A glutamate on an exposed loop, next to a lysine, marked the site addressed on this target, a DUF4176 domain-containing protein from Erysipelotrichales. The binder was an antibody Fv, numbered here sequentially along each chain. All structures and effects on binding came from computation rather than experiment.

Target sequence: MLKEGTMVYFLMNGYVMSGQIMNVEGNEKEYTFSIEGYSGCEGPHVIYSNQIHYTVFLSQQEAEKYKDNPQMYLAAYC

Starting Fv: VH: DVQLQESGPSLVKPSQTLSLTCSVTGDSINNYLWSWIRKFPGNRLEYMGYVRSSGSAIYNPSLKSRISITRDTSKNQYYLDLNSVTTEDTATYYCANAEGEYWGQGTLVTVSA VL: DIVLTQSPATLSVTPGNSVSLSCRASQSVYVQLHWYQQKSHESPRLLIKYVRFLESGIPSRFSGSGSGTDFTLSINSVETEDFGMYFCQQQYNDIFTFGGGTKLEIK

Computed backbone of the complex, before any changes:
């Protein structure tokens, strides 16, 4: 389970975005969180643990692999 | 491997409370978010709600006044209570984790006089 | 509530042909949409999460596309084991909903 304050990465319009996670609820294998600074954007406000490595990433390098693939975007707009 | 098993009555009379148990083996219920889903005659699925490890629950508004989902970590079980049932609550009831990875086999509950 | 409308209600297909199943949301769910299969007398099975990501063990003939309000499940070269019900499910807000389902049946 990710700890509060962990930096996560996601794609928006071909750019890698980042934010710290907050409001972690759940446990080791199944949990939800929000991303700081993201709550003022259009898009999903509750992120599920099984989104990790699909639409939300744990490193900038991981996210950069998909910057030219809109299908991997979180679909967030700020 | 995580396995889920529903148990409870197969027949409930109108106006009574439908009570079901989901028994979880292979992992602690503290590791997941737990839900109840039902399938009506005619194959329509309804997500009834889920409960978090904190004990807080999120319920379908159509059931909010009648539904309770609770858990007992010492028994590794979680529960559905649905009050004031009618024949329209006849369905197959499934337990599952919220992310839908693990499902019970389902249990048919008929509400009939 | 977010309403998911699946069409067609029933789809008859000869094995070997390809099909597409539609799911339309009453408001944007972005990519928070999943597909389930339910065969007769079985529990629902998660096929695809977040529009396009196949669950482990799901054959590659299944694929998903779309975003926002318009989503498609595609099955390339349908096999006899694929017949059954298909449901979309949104997980955008705390109140999850299922579509009405599409029955895939042999022609």
């Amino acid at each position: 389970m990710l700890k509060e304050g962990t930096m996560v990465y996601f794609l928006m319009n071909g750019y890698v975005m980042s934010g710290q996670i907050m409001n972690v609820e759940g446990n080791e294998k199944e949990y939800t969180f929000s991303i700081e600074g993201y709550s003022g954007c259009e898009g999903p406000h509750v992120i599920y643990s099984n989104q990790i490595h699909y639409t939300v990433f744990l490193s900038q390098q991981e996210a950069e692999k998909y910057k030219d693939n809109p299908q991997m975007y979180l679909a967030a707009y700020c | 491997d995580v396995q889920l098993q529903e148990s409870g009555p197969s027949l409930v009379k109108p106006s009574q409370t439908l009570s079901l148990t989901c028994s979880v083996t292979g992992d602690s219920i503290n590791n997941y978010l737990w839900s109840w889903i039902r399938k009506f005659p005619g194959n329509r699925l309804e997500y009834m709600g889920y409960v978090r490890s904190s004990g807080s629950a999120i319920y379908n508004p159509s059931l909010k006044s009648r539904i309770s989902i609770t858990r007992d970590t010492s028994k590794n079980q979680y529960y559905l209570d649905l009050n004031s049932v009618t024949t329209e609550d006849t369905a197959t009831y499934y337990c599952a984790n919220a992310e839908g990875e693990y499902w019970g086999q389902g249990t048919l509950v008929t509400v009939s006089a | 509530d977010i309403v998911l409308t699946q069409s067609p209600a029933t789809l008859s297909v000869t094995p070997g042909n390809s099909v597409s199943l539609s799911c339309r949301a009453s408001q944007s769910v972005y990519v928070q949409l999943h597909w389930y299969q339910q065969k007769s007398h079985e529990s629902p099975r998660l096929l695809i999460k977040y529009v396009r990501f196949l669950e482990s063990g799901i054959p590659s003939r299944f694929s998903g596309s779309g975003s926002g309000t318009d989503f498609t499940l595609s099955i390339n070269s349908v096999e006899t084991e694929d017949f059954g019900m298909y449901f979309c499910q949104q997980q955008y807000n705390d109140i999850f909903t299922f579509g009405g389902g599409t029955k895939l049946e042999i022609k």

In the starting model, heavy-chain CDR-H1 and CDR-H3 converged on that glutamate, the target's E30, while the light chain lay against the target's P44, Y48, N50 and Y54. Each variant was built on and compared with the best design so far, called the baseline.

## Variant 1: Light-chain 32 and 92

According to the prediction, light-chain Q32L and Y92Q made the binder worse at holding the target. Both original residues had rested on the target's P44, and Q32 had also hydrogen-bonded to the target's Q51. No reliable pose emerged, but leucine could not have made that bond, and glutamine offered the proline no aromatic face.

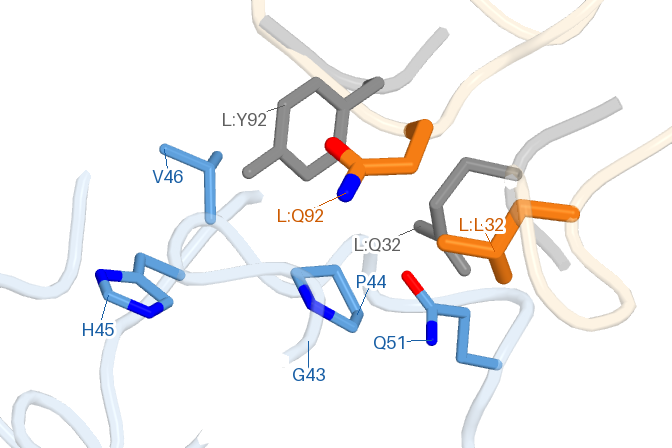
Light-chain Q32L and Y92Q near the target's P44 and Q51, with old side chains gray, new ones orange and target residues blue. Each close-up shows one of several predicted models, with close polar atoms joined by dashes; the text counts only contacts that most of the models share.

## Variant 2: Light-chain 30 and 52

Modelling of light-chain Y30L and R52L indicated essentially unaltered binding. In CDR-L1, Y30 had covered the target's E42, G43 and P44, whereas leucine settled against A75 and A76. In CDR-L2, leucine kept the arginine's contact with the target's Q71. New contacts elsewhere, including a hydrogen bond from light-chain Y92 to the target's E42, may have offset any loss. The baseline stayed unchanged.

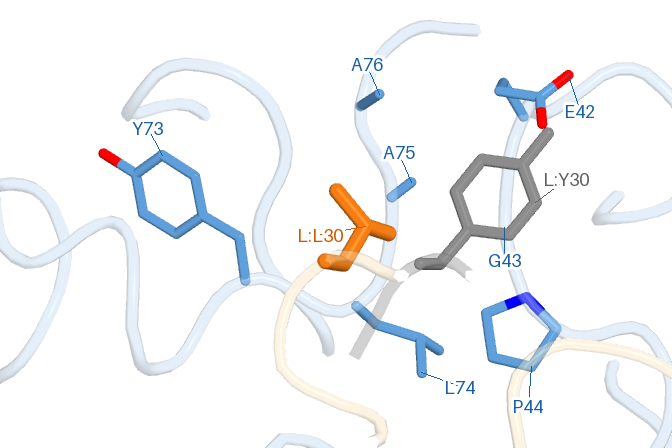
Light-chain Y30L with the target's E42, G43, P44, A75 and A76.

## Variant 3: Heavy-chain 30 and 32

Swapping in heavy-chain N30V and Y32L left a much weaker predicted binder. Both CDR-H1 residues had made backbone hydrogen bonds to the target's N27, and the tyrosine had lain against its K29 and E30. The variant could not be placed with confidence, perhaps because the aliphatic replacements reshaped the loop or removed a needed ring.

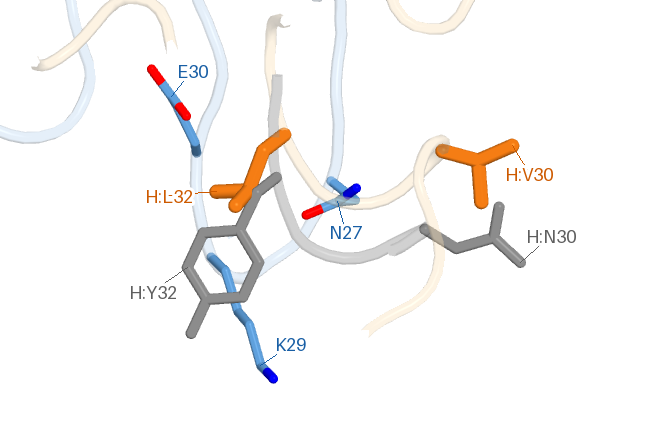
Heavy-chain N30V and Y32L beside the target's N27, K29 and E30.

## Variant 4: Heavy-chain 31 and light-chain 52

For heavy-chain N31Q with light-chain R52T, the computed strength of binding shrank. N31 had touched the target's K29 and paired backbone to backbone with E30, while R52 had reached the target's Q71. A longer amide or a shorter threonine might have disturbed these contacts, but the uncertain pose left the cause open.

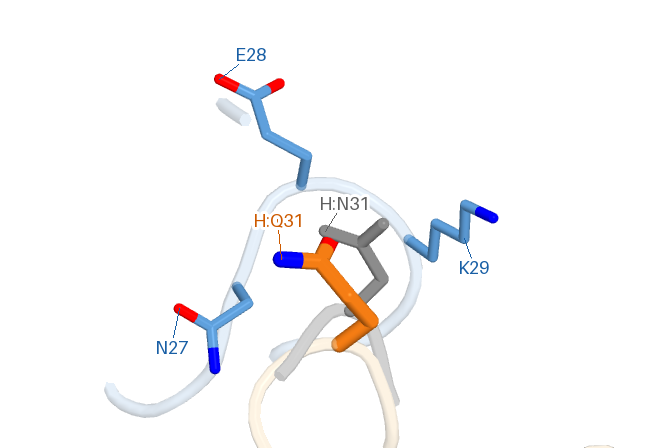
Heavy-chain N31Q near the target's N27, E28 and K29.

## Variant 5: Heavy-chain 27 and 56

Heavy-chain D27R and S56R appeared in the model to compromise binding severely. D27 had formed a salt bridge with the target's K29, whereas S56 in CDR-H2 had no steady partner. Placing a positive charge near the lysine was the likelier fault, though no dependable structure confirmed it.

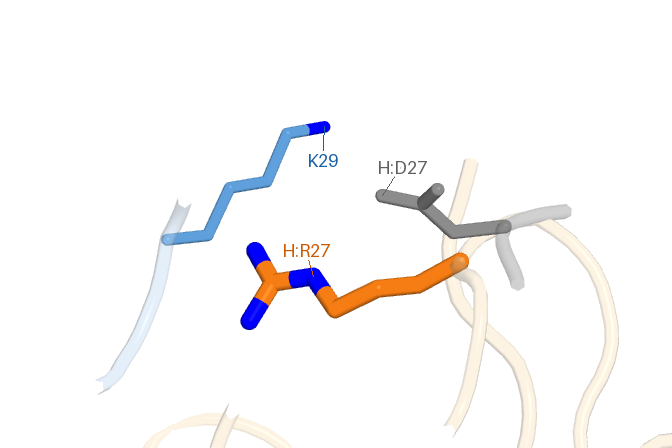
Heavy-chain D27R, overlaid on the baseline pose, with the target's K29.

## Variant 6: Light-chain 50 and 96

By the prediction, light-chain Y50F and F96Y made the binder no better or worse at holding the target. Position 50 lost its hydrogen bond to the target's N50 but still packed against N50 and Q51. Position 96 stayed against the target's Y48 and gained a hydrogen bond to it. Either the hydroxyls mattered little or their effects cancelled. Neither substitution was kept.

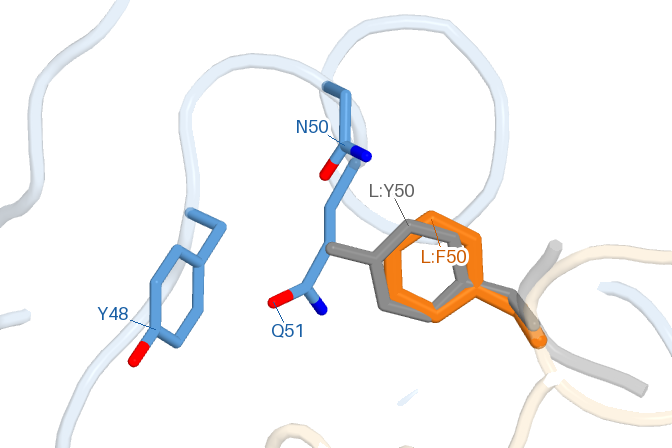
Light-chain Y50F beside the target's Y48, N50 and Q51.

## Variant 7: Heavy-chain 32 and 97

For heavy-chain Y32N and N97L, the model reported greatly impaired binding and no credible pose. The pair removed the ring lying on the target's K29 and E30, along with the CDR-H3 amide that hydrogen-bonded to E30. A carboxylate deprived of a donor and set beside leucine would be expected to fare poorly.

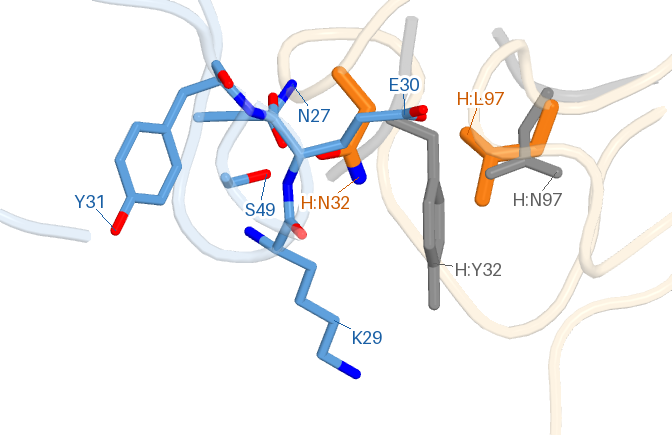
Heavy-chain Y32N and N97L, overlaid on the baseline pose, around the target's K29 and E30.

## Variant 8: Light-chain 52 and 53

Introducing light-chain R52K and F53Y left a weaker predicted binder, with its position unresolved. R52 had contacted the target's Q71, and F53 its Y54 and M72. An added hydroxyl may have suited that fairly nonpolar patch poorly, but the contacts did not clearly explain the loss from such conservative substitutions.

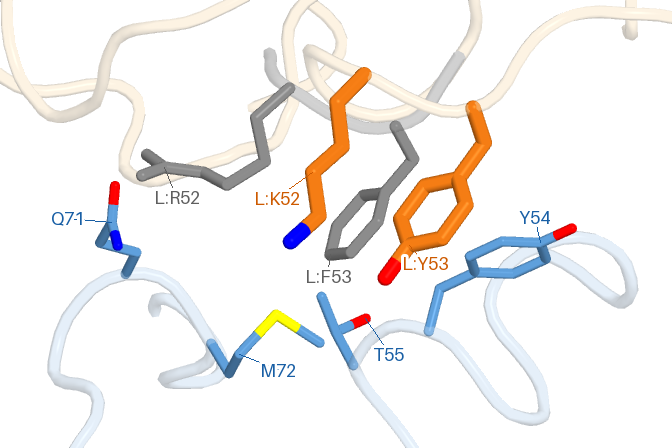
Light-chain R52K and F53Y near the target's Y54, Q71 and M72.

## Variant 9: Heavy-chain 29 and 32

With heavy-chain I29R and Y32W, predicted binding strength fell steeply, and no settled pose was found. I29 had only grazed the target's N27 and may have served mainly to support CDR-H1 from within. Arginine could have upset that support, or tryptophan could have crowded the target's K29 and E30.

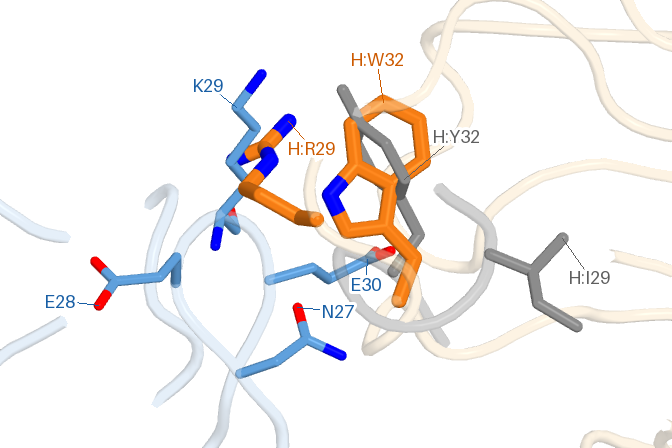
Heavy-chain I29R and Y32W, overlaid on the baseline pose, beside the target's N27, K29 and E30.

## Variant 10: Heavy-chain 33 and light-chain 50

Heavy-chain L33F and light-chain Y50E appeared to cost much of the computed binding. L33 had packed against the target's E30 and bonded to it through the backbone. Glutamate replaced the ring covering the target's N50 and Q51 with a charge, a plausible cause, although the unreliable model could not separate the two substitutions.

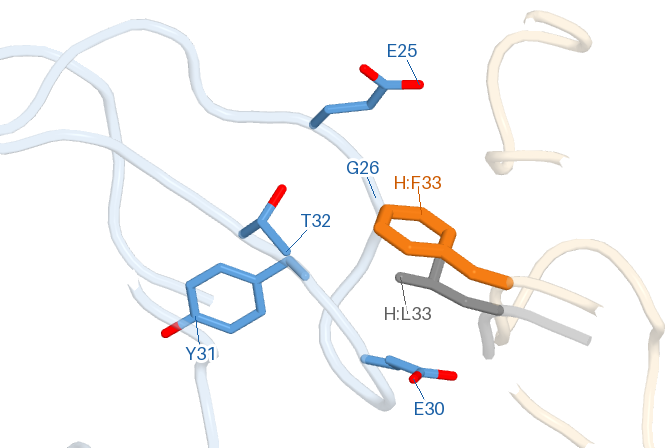
Heavy-chain L33F near the target's E25, G26, E30 and T32.

## Variant 11: Heavy-chain 33 and light-chain 91

According to the prediction, heavy-chain L33Y and light-chain Q91N made the binder better at holding the target. Tyrosine preserved the leucine's contacts with the target's E30, extended over G26 and T32, and hydrogen-bonded to T32 and the backbone of E25. A ring tipped with a hydroxyl seemed well matched to this polar loop.

In CDR-L3, N91 packed on the target's Y48 as glutamine had. Heavy-chain Y32 lost its packing against the target's E30, and heavy-chain A98 its backbone bond to it. The new contacts pointed to Y33, though it was not tested alone. Both substitutions entered the baseline.

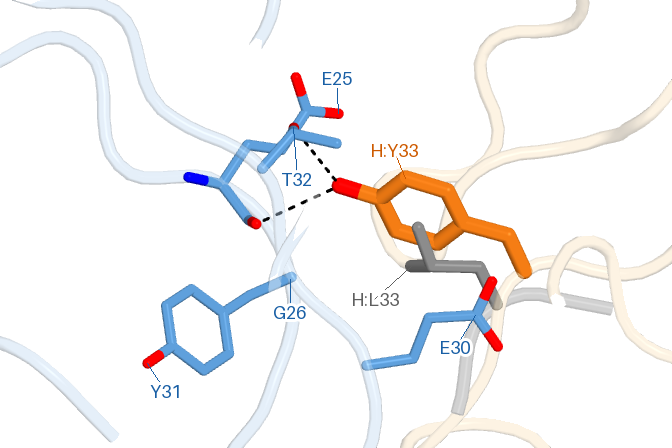
Heavy-chain L33Y among the target's E25, G26, E30, Y31 and T32.

## Variant 12: Heavy-chain 32 and light-chain 96

Modelling of heavy-chain Y32V and light-chain F96Y indicated sharply impaired binding, without a trustworthy pose. Y32 had still lain along the target's K29, and F96 against its Y48. Because F96Y had been tolerated in variant 6, suspicion fell on valine, probably too short to cover the lysine.

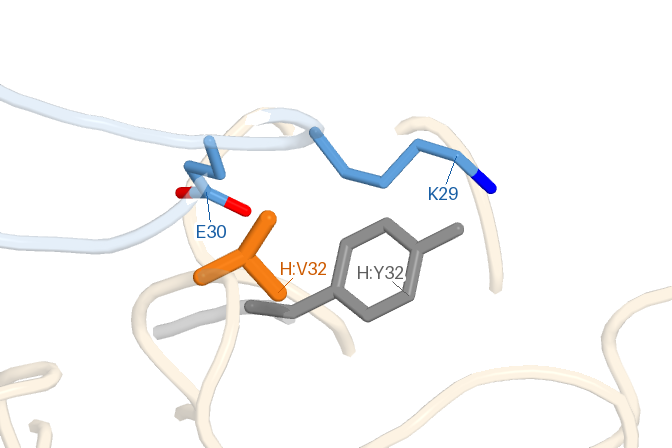
Heavy-chain Y32V, overlaid on the baseline pose, with the target's K29 and E30.

## Variant 13: Heavy-chain 32 and light-chain 30

Swapping in heavy-chain Y32R and light-chain Y30T left a far weaker predicted binder that could not be positioned reliably. Arginine brought like charge toward the target's K29. Light-chain Y30 had hydrogen-bonded to the target's E42 and covered E42 through P44 and A76. Leucine had been tolerated there earlier, but threonine offered less surface still.

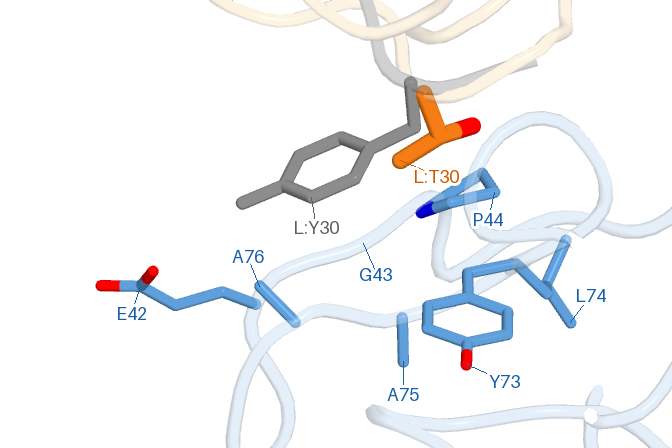
Light-chain Y30T, overlaid on the baseline pose, near the target's E42, P44 and A76.

## Variant 14: Light-chain 31 and 50

For light-chain V31L with Y50L, the computed strength of binding shrank greatly. V31 had touched the target's T55, and Y50 its N50 and Q51. No firm pose was obtained. Together with the phenylalanine and glutamate variants, the result suggested that position 50 needed a ring, although a bulkier residue at 31 might also have interfered.

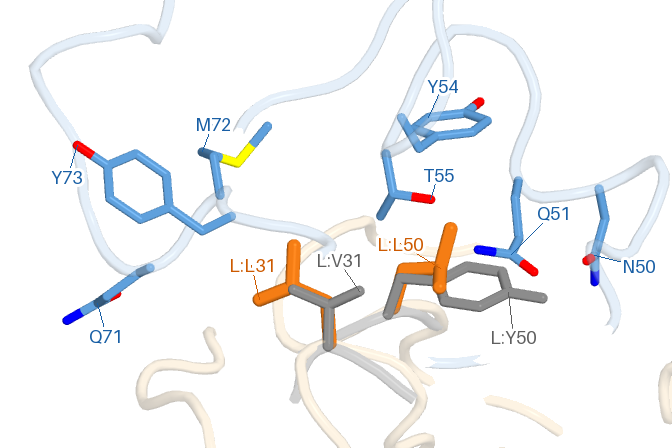
Light-chain V31L and Y50L, overlaid on the baseline pose, near the target's N50, Q51 and T55.

## Variant 15: Heavy-chain 32 and 98

Heavy-chain Y32F and A98P appeared in the model to compromise binding heavily, leaving the pose uncertain. Phenylalanine retained a ring for the target's K29 and lacked only the hydroxyl. A98 had scarcely met the target's E30, but proline restricts the backbone and might have distorted CDR-H3. Either substitution could have been responsible.

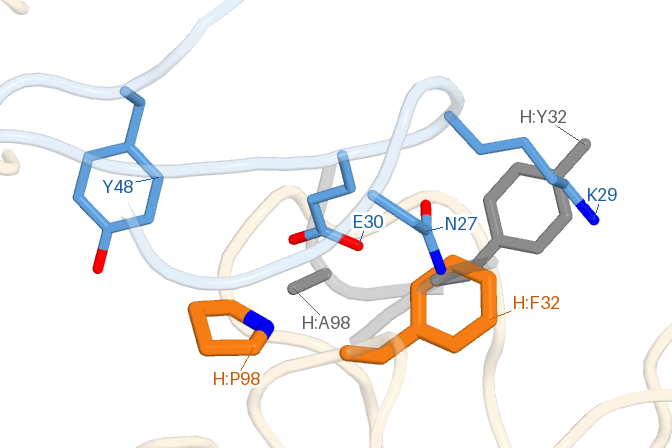
Heavy-chain Y32F and A98P near the target's K29, E30 and Y48.

## Variant 16: Heavy-chain 99 and light-chain 30

By the prediction, heavy-chain E99H and light-chain Y30E made the binder much worse at holding the target. E99 had hydrogen-bonded to the target's E30, S49 and N50, despite sharing the charge of E30. Histidine removed that conflict, but the light-chain glutamate potentially created another with the target's E42. Without a dependable pose, this remained an inference.

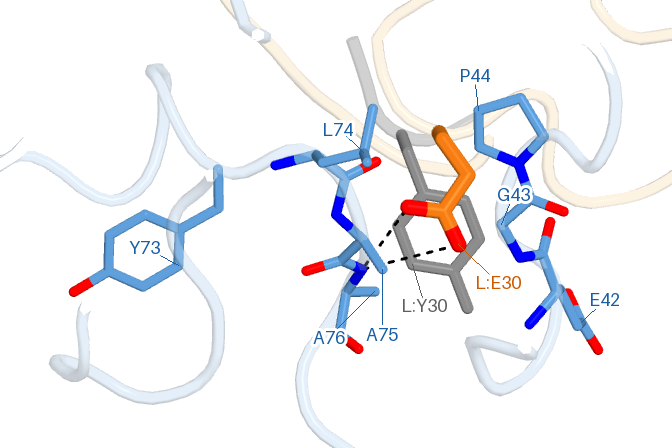
Light-chain Y30E near the target's E42, G43 and P44.

## Variant 17: Heavy-chain 98 and 99

For heavy-chain A98R and E99Y, the model reported greatly improved binding. Where alanine had contributed little, R98 lay against the target's Y48 and hydrogen-bonded to its Y77. Y99 gave up the backbone bond to the target's E30 but kept hydrogen bonds to S49 and N50, and packed against E30, Y48 and N50. Relief of charge repulsion and fuller coverage of Y48 probably both helped.

The pose also shifted. Heavy-chain Y33 and Y50 engaged the target's Y48, and heavy-chain Y32 regained E30. Y33 lost its contact with the target's G26 and its bond to the T32 side chain, and heavy-chain R52 no longer packed on E25. Both substitutions were carried forward, their individual shares unknown.

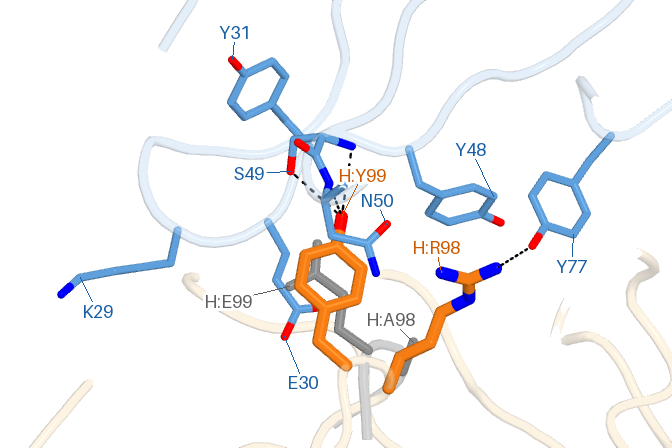
Heavy-chain A98R and E99Y among the target's E30, Y48, S49, N50 and Y77.

## Variant 18: Heavy-chain 27 and light-chain 91

Introducing heavy-chain D27F and light-chain N91D left a much weaker predicted binder with no convincing pose. By then D27 only brushed the target's K29, and N91 made a backbone hydrogen bond to its Y77. These contacts did not readily explain the loss, though an exposed phenylalanine or a partly buried aspartate might have been costly.

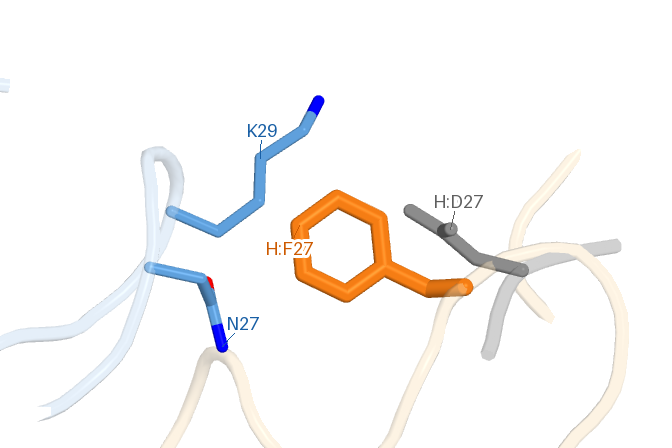
Heavy-chain D27F, overlaid on the baseline pose, near the target's N27 and K29.

## What the predictions favored

Variant 17 was the best design overall, carrying heavy-chain L33Y, A98R and E99Y and light-chain Q91N. Its interface was modelled with confidence, and its predicted binding far exceeded that of the starting Fv.

Final Fv: VH: DVQLQESGPSLVKPSQTLSLTCSVTGDSINNYYWSWIRKFPGNRLEYMGYVRSSGSAIYNPSLKSRISITRDTSKNQYYLDLNSVTTEDTATYYCANRYGEYWGQGTLVTVSA VL: DIVLTQSPATLSVTPGNSVSLSCRASQSVYVQLHWYQQKSHESPRLLIKYVRFLESGIPSRFSGSGSGTDFTLSINSVETEDFGMYFCQQNYNDIFTFGGGTKLEIK

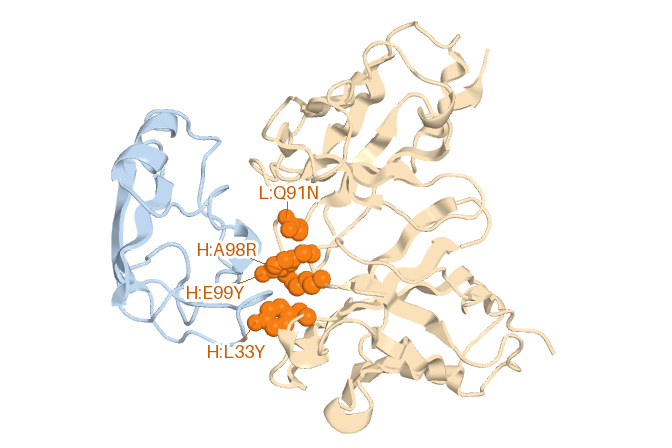
The final complex, with the target pale blue, the binder pale orange and side chains that differ from the start as orange spheres.

The predictions favored a binder that enclosed the target's E30 and Y48 with rings and hydrogen-bond donors. In the heavy chain, this meant tyrosine at 33 to reach the target's E25 and T32, asparagine at 97 to bond to E30, arginine at 98 to span Y48 and Y77, and tyrosine at 99 to bridge E30, Y48 and N50. Tyrosine also seemed best kept at 32, against the target's K29, since every variant replacing it fared far worse, though each carried a second substitution. In the light chain, the models favored an aromatic residue at 50 against the target's N50, with F53 retained against Y54.

The predictions argued against positive charge facing the target's K29, acidic side chains at heavy-chain 99 or light-chain 30 and 50, and substitutions likely to reshape CDR-H1 or kink CDR-H3.